# Fitting a nanobody to the helical face of a universal stress protein

A binder has to offer a protein surface something better than water does. On this universal stress protein from Burkholderiales, the site was a helical stretch and an adjoining loop, where greasy side chains lay among a glutamine and two aspartates. The chemical problem was to cover the nonpolar parts without stranding polar groups away from solvent.

All structures and binding effects described here came from computation, and none was measured at the bench.

Target sequence: MKILMGVDGSEYTKRMLDFVAAHEDWLGSGNSWTVLHCVPAIPHRAAAFLGTDQVRAFYEADAEAVFKPIREFFKTHPAKPTFVYRIGPAGTHIAKIAERSKHDLIILGTHGHGAVGGLVMGSVTTRVVSLVRTPVLLVR

Starting nanobody, 116 residues: EVQLQASGGGLVQAGGSLRLSCAASRSILSLNYMGWYRQAPGKQRELVASIFGIGKTNYPDSVKGRFAISRDNAENTVYLQMNSLKPEDTAVYYCNTLDGSFRPFWGQGTQVTVSS

Predicted complex (target, then binder):
Amino acid sequence: MKILMGVDGSEYTKRMLDFVAAHEDWLGSGNSWTVLHCVPAIPHRAAAFLGTDQVRAFYEADAEAVFKPIREFFKTHPAKPTFVYRIGPAGTHIAKIAERSKHDLIILGTHGHGAVGGLVMGSVTTRVVSLVRTPVLLVR
Amino acid sequence: EVQLQASGGGLVQAGGSLRLSCAASRSILSLNYMGWYRQAPGKQRELVASIFGIGKTNYPDSVKGRFAISRDNAENTVYLQMNSLKPEDTAVYYCNTLDGSFRPFWGQGTQVTVSS
């Protein structure tokens, strides 16, 4: 399968990785993985203040902070994922990549950073489900 | 509101070293960015060092290898170590931050003067 994993470095990202480790029989070798992180766009005033070079460094640093522990996880996993980041709304980017690259499965957490547990799904998860026909696996 | 206090400026001979400090009024772990800028008379303010929330640093070529930014989370302080100082490093040095909502805050400047 072509698998797209949407990550944000929260505790829900860790739960997704734990799930993958526990299900290596079907989420192991024989799958291609794309790990996607969407960096929130910084406001125009901050971008103007920082300048182009610092803005790029900021986005790269944010993405690498999320990817670094996930790279370590995949060192011991049979798959070698592609790491991709995008700037802006996560729901839209996840949906676009999943549809354009014809992914077979999207793996998401139910919530992200700062989420309070409970009965409500996160806004990114809700948005993706509304936009795609691709199966979505939600890890709680 | 974040308040910043820059200190450590002074007069130093060319080839010497100086360490600037920028103390923040709240935890620097809640800040996305800390930067050191300098402004010489009649010139535009320019970046000399920055550090992002995860510790990634950035330097322009003019100071790369000579200046080092670091932080002490326990003291809520960011430092600028300046080595191999040159007369063209003479300027007022300012520290700056962006909070979690990307609002910019500036400290007062500290004068650095490098004599030949």

Numbering runs sequentially along each chain, without an antibody numbering scheme. A script chose the mutations, always in the nanobody, and each candidate was built from and compared with the incumbent, the best design so far.

At the start, the nanobody's Tyr33, Tyr37 and Ser50 hydrogen-bonded to target Gln54. Its Phe52 lay against the helix, Leu98 covered target Phe49 and Leu50, and Phe102 reached the target loop.

## 1. Asn58Phe

Asn58Phe was predicted to leave binding about the same. In the nanobody's CDR2, the asparagine had only grazed target Gln54, whereas the phenylalanine rested against Asp53 and Gln54. Covering these polar residues with a ring apparently offered little here, and the starting design stayed.

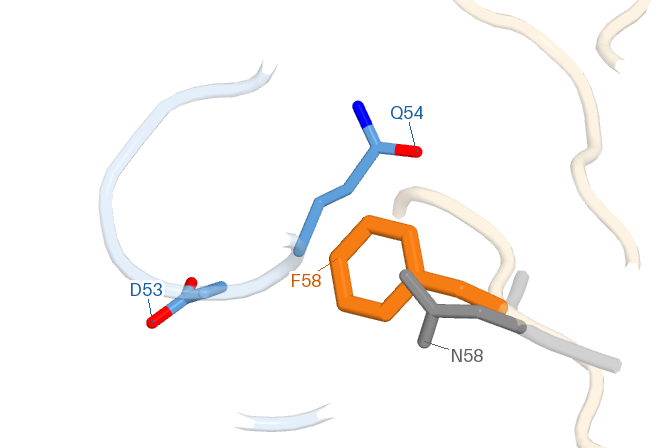
Asn58Phe beside target Asp53 and Gln54, with the old side chain gray, the new one orange and target residues blue. The close-ups each come from a single predicted structure, whose polar contacts are dashed; some don't hold up in repeat predictions, and the text doesn't count them.

## 2. Ser50Glu and Pro104Met

Together, Ser50Glu and Pro104Met were predicted to diminish binding sharply. The CDR2 serine had hydrogen-bonded to target Gln54, while the CDR3 proline had no stable contact. The candidate could not be placed reliably and was dropped. A long, charged glutamate may have fitted poorly in the serine's space, though losing the proline could also have unsettled CDR3.

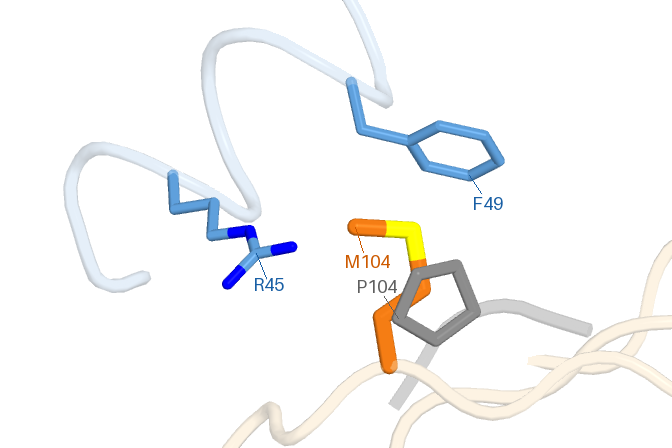
Pro104Met with target Arg45 and Phe49.

## 3. Tyr33Asn and Leu98Ile

Binding was predicted to diminish with Tyr33Asn and Leu98Ile. Both original residues had touched target Leu50, with the CDR1 tyrosine also engaging Gln54 and the CDR3 leucine meeting Phe49. No trustworthy complex emerged, and the incumbent held. Asparagine offers less nonpolar surface and isoleucine branches nearer the backbone, so either might have spoiled the fit.

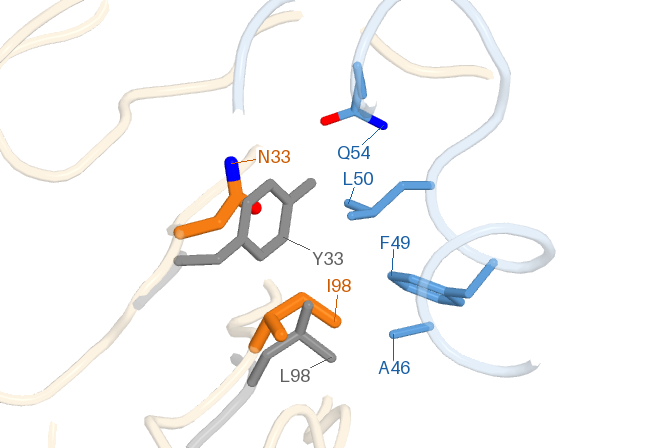
Tyr33Asn and Leu98Ile with target Ala46, Phe49, Leu50 and Gln54.

## 4. Gly53Arg and Leu98Phe

Gly53Arg and Leu98Phe were predicted to boost binding, and both were carried forward. The new CDR3 phenylalanine kept the leucine's contacts with target Phe49 and Leu50 and added Ala46. In CDR2, neither the glycine nor the arginine touched the target consistently.

The gain came although nanobody Asn96 left target Phe49 and nanobody Ser101 lost a backbone hydrogen bond to target Arg45. Broader coverage of the hydrophobic patch is a plausible explanation, but the mutations were not separated.

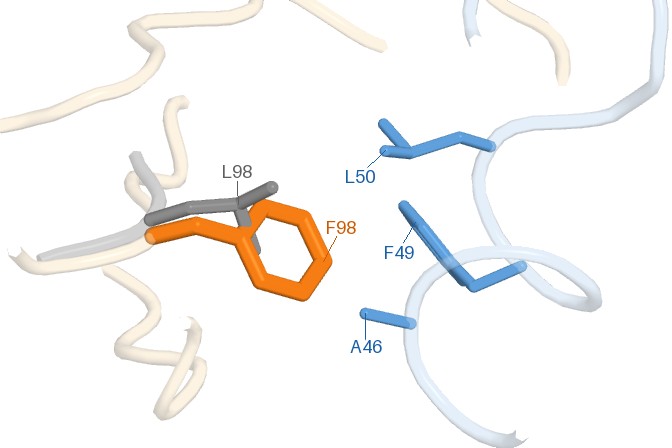
Leu98Phe with target Ala46, Phe49 and Leu50.

## 5. Phe102Leu and Pro104Gly

For Phe102Leu with Pro104Gly, the prediction was greatly diminished binding. The CDR3 phenylalanine had spanned target Ile42, Pro43, Ala46 and Phe58, bridging loop and helix, while the proline made no lasting contact. Leucine may have been too small for that span, and glycine may have loosened CDR3. The candidate had no dependable binding position and was discarded.

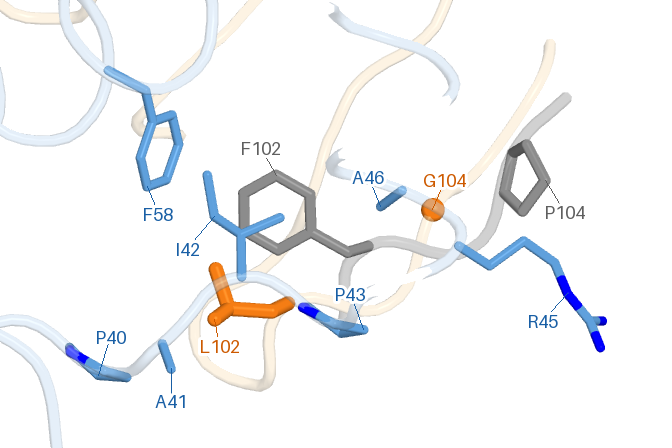
Phe102Leu and Pro104Gly with target residues including Ile42, Pro43, Ala46 and Phe58.

## 6. Phe52Tyr and Asn58Asp

Phe52Tyr and Asn58Asp, both in CDR2, were predicted to diminish binding severely. The phenylalanine had lain on target Gln54, Ala57 and Phe58, and the asparagine had brushed Ala57. With the new arrangement uncertain, a buried hydroxyl or an added negative charge near target Asp53 remained only possible causes. Neither mutation was kept.

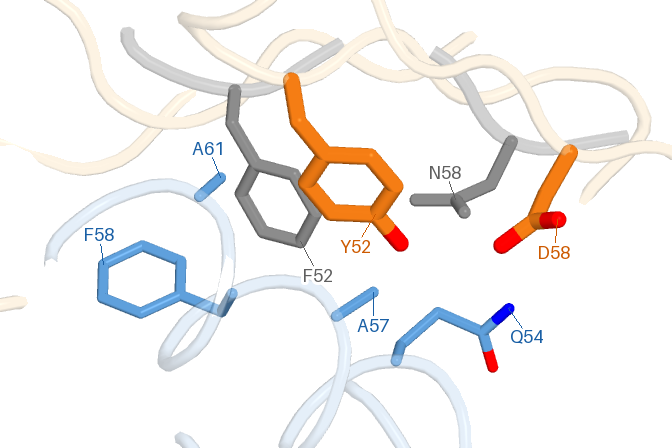
Phe52Tyr and Asn58Asp with target Gln54, Ala57, Phe58 and Ala61.

## 7. Tyr33Glu and Ser50Thr

A steep drop in binding was predicted for Tyr33Glu with Ser50Thr. Both original side chains had hydrogen-bonded to target Gln54, and the tyrosine had also covered Leu50. Glutamate would bring charge to that leucine, while threonine's extra methyl might crowd the serine's site. No credible complex distinguished these possibilities, and the incumbent stood.

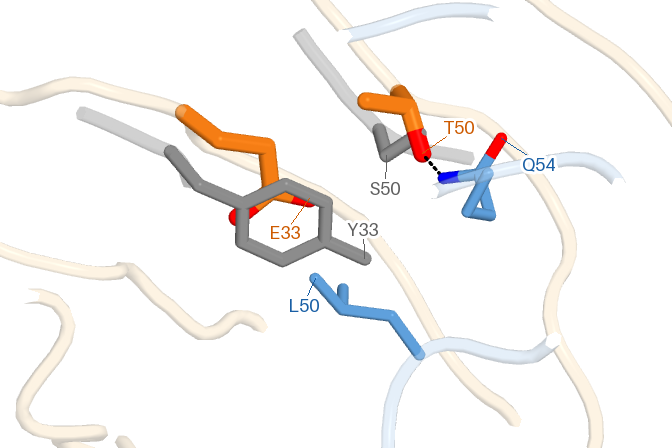
Tyr33Glu and Ser50Thr with target Leu50 and Gln54.

## 8. Tyr33Lys and Ile54Glu

The combination of Tyr33Lys and Ile54Glu was predicted to diminish binding heavily. The tyrosine had contacted target Leu50 and Gln54, and the CDR2 isoleucine had sat on target Ala61 and Ala65. Charges thus replaced two residues that covered nonpolar surface, probably at a cost in lost hydration. The candidate found no convincing fit and was set aside.

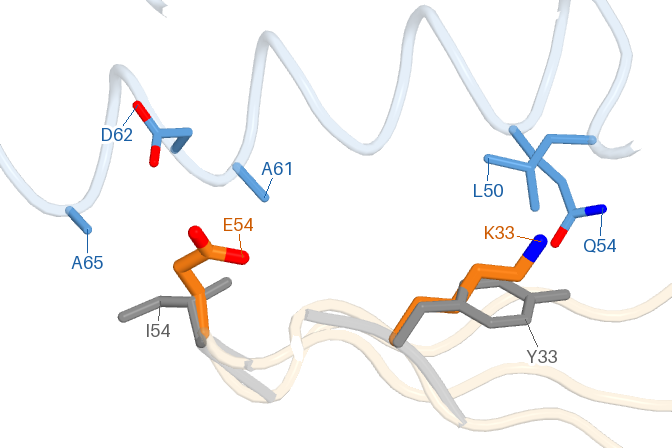
Tyr33Lys and Ile54Glu, laid onto the earlier design's pose, with target Leu50, Gln54, Ala61, Asp62 and Ala65.

## 9. Ile54Glu

On its own, Ile54Glu was predicted to diminish binding drastically, and it was not retained. The isoleucine's contacts with target Ala61 and Ala65 gave way to an unresolved complex. Alanines offer a carboxylate no side-chain partner, and target Asp62 may have repelled it. This mutation could have accounted for the previous result, leaving the lysine's effect unknown.

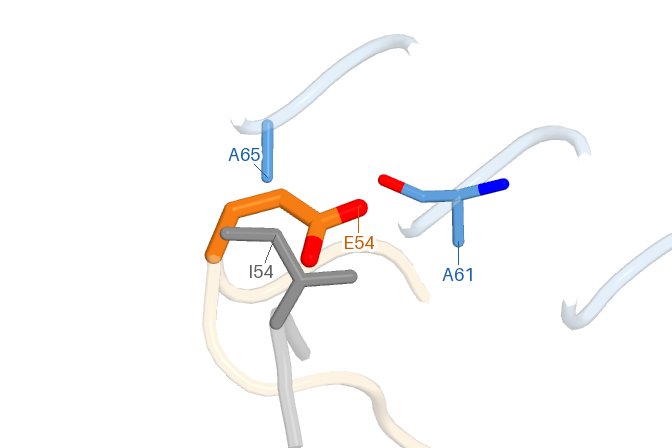
Ile54Glu with target Ala61 and Ala65.

## 10. Tyr33Arg and Phe52Leu

Much diminished binding was the prediction for Tyr33Arg and Phe52Leu. The pair removed two rings that had flanked target Gln54, the tyrosine also meeting Leu50 and the phenylalanine meeting Ala57 and Phe58. Added charge or reduced coverage could explain the loss, but the new contacts could not be established. The incumbent remained.

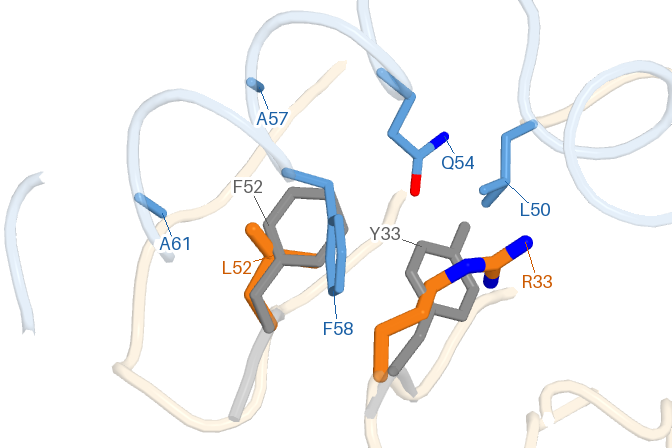
Tyr33Arg and Phe52Leu with target Leu50, Gln54, Ala57, Phe58 and Ala61.

## 11. Asn32Lys and Ser50Tyr

Asn32Lys with Ser50Tyr was predicted to diminish binding by a wide margin and went no further. The CDR1 asparagine had no regular partner, while the serine had bonded to target Gln54. The candidate's placement was unreliable. All three replacements for the serine were larger and fared badly, suggesting tight space, although each came with a second mutation.

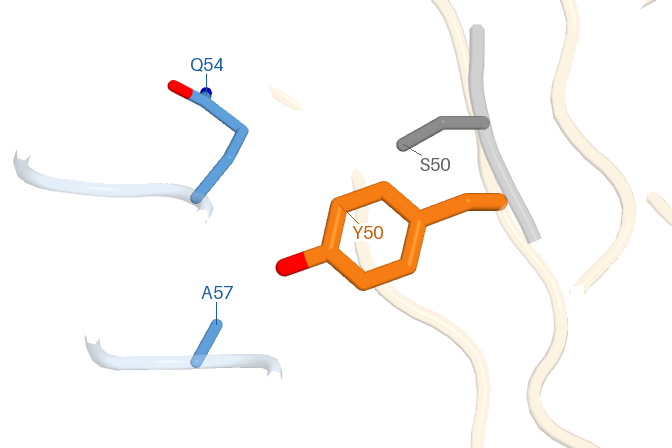
Ser50Tyr with target Gln54 and Ala57.

## 12. Tyr33Ile

Tyr33Ile was predicted to boost binding and produced a new incumbent. The isoleucine kept the tyrosine's contact with target Leu50 and gained Phe58, giving up both the packing and the hydrogen bond with Gln54. Nanobody Phe52 also lost touch with that glutamine.

This single mutation showed that the tyrosine's hydrogen bond was dispensable in the model. A compact hydrocarbon seemed to suit the position, consistent with the poor showing of candidates carrying asparagine, glutamate, lysine or arginine there.

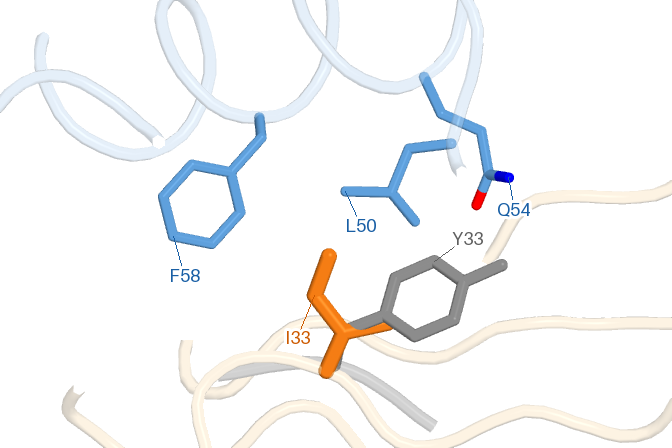
Tyr33Ile with target Leu50, Gln54 and Phe58.

## 13. Ile54Thr and Pro104Gln

A boost in binding was predicted for Ile54Thr with Pro104Gln, so both joined the incumbent. The threonine retained target Ala61 but lost Ala65. The glutamine reached target Phe49, which the proline had not steadily touched. That added contact may have helped, as may a smaller, uncharged residue near target Asp62, but neither mutation could be credited alone.

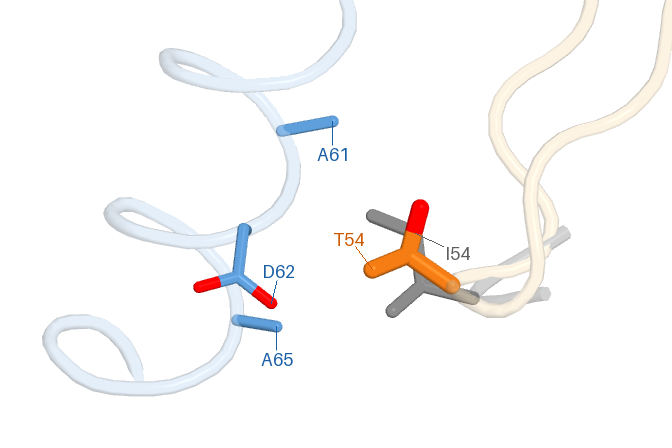
Ile54Thr with target Ala61, Asp62 and Ala65.

## 14. Ser30Thr

Predicted binding was essentially unchanged by Ser30Thr. Neither side chain at this CDR1 position made a persistent target contact, so the extra methyl presumably had nothing to cover. The serine stayed.

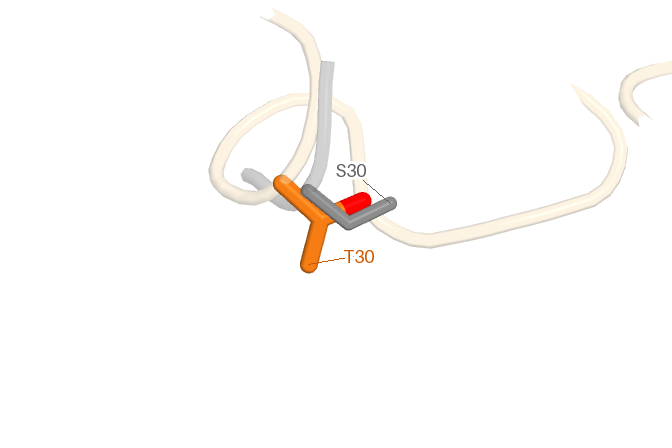
Ser30Thr, with no target residue close enough to be drawn.

## 15. Ser101Thr and Phe102Tyr

Ser101Thr and Phe102Tyr were predicted to make little difference to binding and were not adopted. The threonine lost the serine's faint contact with target Pro43. The tyrosine held target Ile42, Pro43 and Phe58, though not Ala46, suggesting that an aromatic ring could still do most of this CDR3 position's work while carrying a hydroxyl.

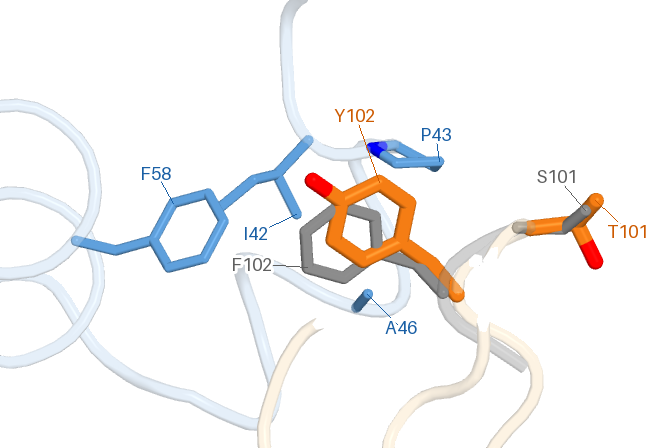
Ser101Thr and Phe102Tyr with target Ile42, Pro43, Ala46 and Phe58.

## 16. Asn58Phe and Phe102Trp

Asn58Phe and Phe102Trp were predicted to boost binding, and this candidate became the incumbent. Where the asparagine had skimmed target Ala57, the phenylalanine lay across Asp53, Gln54 and Ala57. The tryptophan kept the same target partners, Ile42, Pro43, Ala46 and Phe58, while nanobody Asn32 lost a contact it had acquired with target Phe58.

Asn58Phe had been neutral in the starting design. The gain could therefore have reflected the larger tryptophan, or a changed setting in which the CDR2 ring also reached target Ala57.

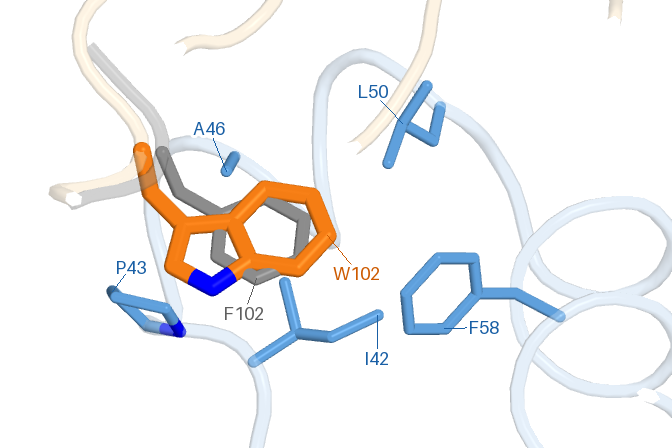
Phe102Trp with target Ile42, Pro43, Ala46, Leu50 and Phe58.

## 17. Trp102Phe and Gln104Leu

With Trp102Phe and Gln104Leu, binding was predicted to hold roughly level, and the incumbent was retained. The phenylalanine met the same target residues as the tryptophan, and the leucine replaced the glutamine against target Phe49. Unless the two effects cancelled, neither the larger ring nor the amide was essential.

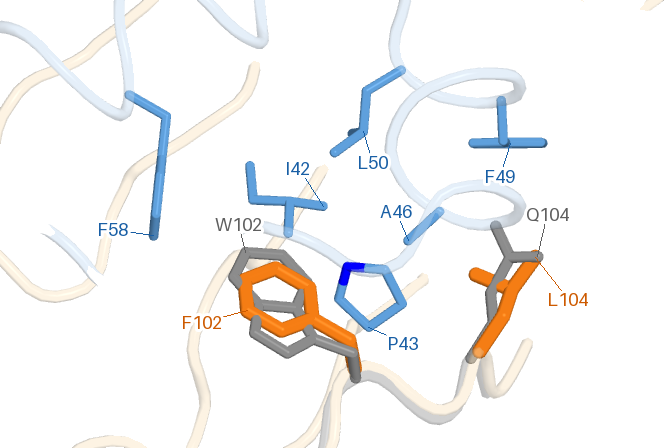
Trp102Phe and Gln104Leu with target Ile42, Pro43, Ala46, Phe49, Leu50 and Phe58.

## The resulting nanobody

Candidate 16 was the best overall, with a confidently modelled interface and far better predicted binding than the start. It carried Tyr33Ile, Gly53Arg, Ile54Thr, Asn58Phe, Leu98Phe, Phe102Trp and Pro104Gln.

Final sequence: EVQLQASGGGLVQAGGSLRLSCAASRSILSLNIMGWYRQAPGKQRELVASIFRTGKTFYPDSVKGRFAISRDNAENTVYLQMNSLKPEDTAVYYCNTFDGSWRQFWGQGTQVTVSS

In this complex, nanobody Arg53, initially without a partner, lay against target Phe58 and formed a salt bridge with Asp62. Nanobody Thr54 also touched that aspartate, and nanobody Phe52 again contacted target Gln54.

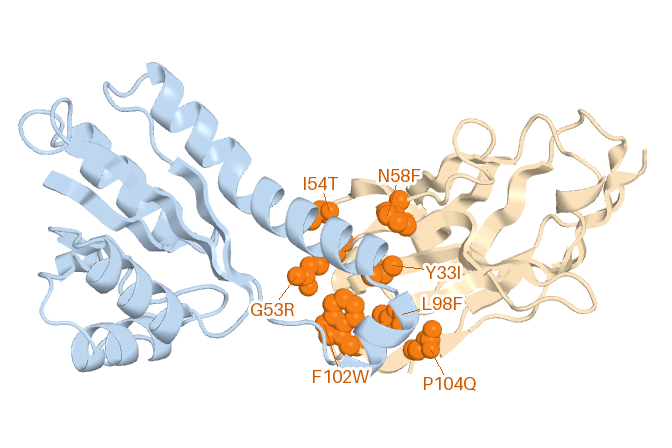
The whole final complex, with the target pale blue, the nanobody pale orange and side chains that differ from the start as orange spheres.

## What this target wants

The predictions favored broad nonpolar coverage. On the nanobody, that meant isoleucine at 33 against target Leu50 and Phe58, phenylalanine at 52 along the helix, and phenylalanine at 98 over target Ala46, Phe49 and Leu50. Position 102 suited an aromatic ring bridging loop and helix, with no clear preference among the three tried. Framework Tyr37 and Trp106, joined by glutamine or leucine at 104, covered target Phe49.

In CDR2, the favored design kept a small serine at 50 to bond with target Gln54, arginine at 53 and threonine at 54 beside target Asp62, and phenylalanine at 58, whose benefit alone remained unproven.

The clearest thing to avoid was glutamate at nanobody position 54. Paired mutations also argued, less directly, against charged or small polar residues at 33, larger residues at 50, replacing the phenylalanine at 52, and losing the ring at 102.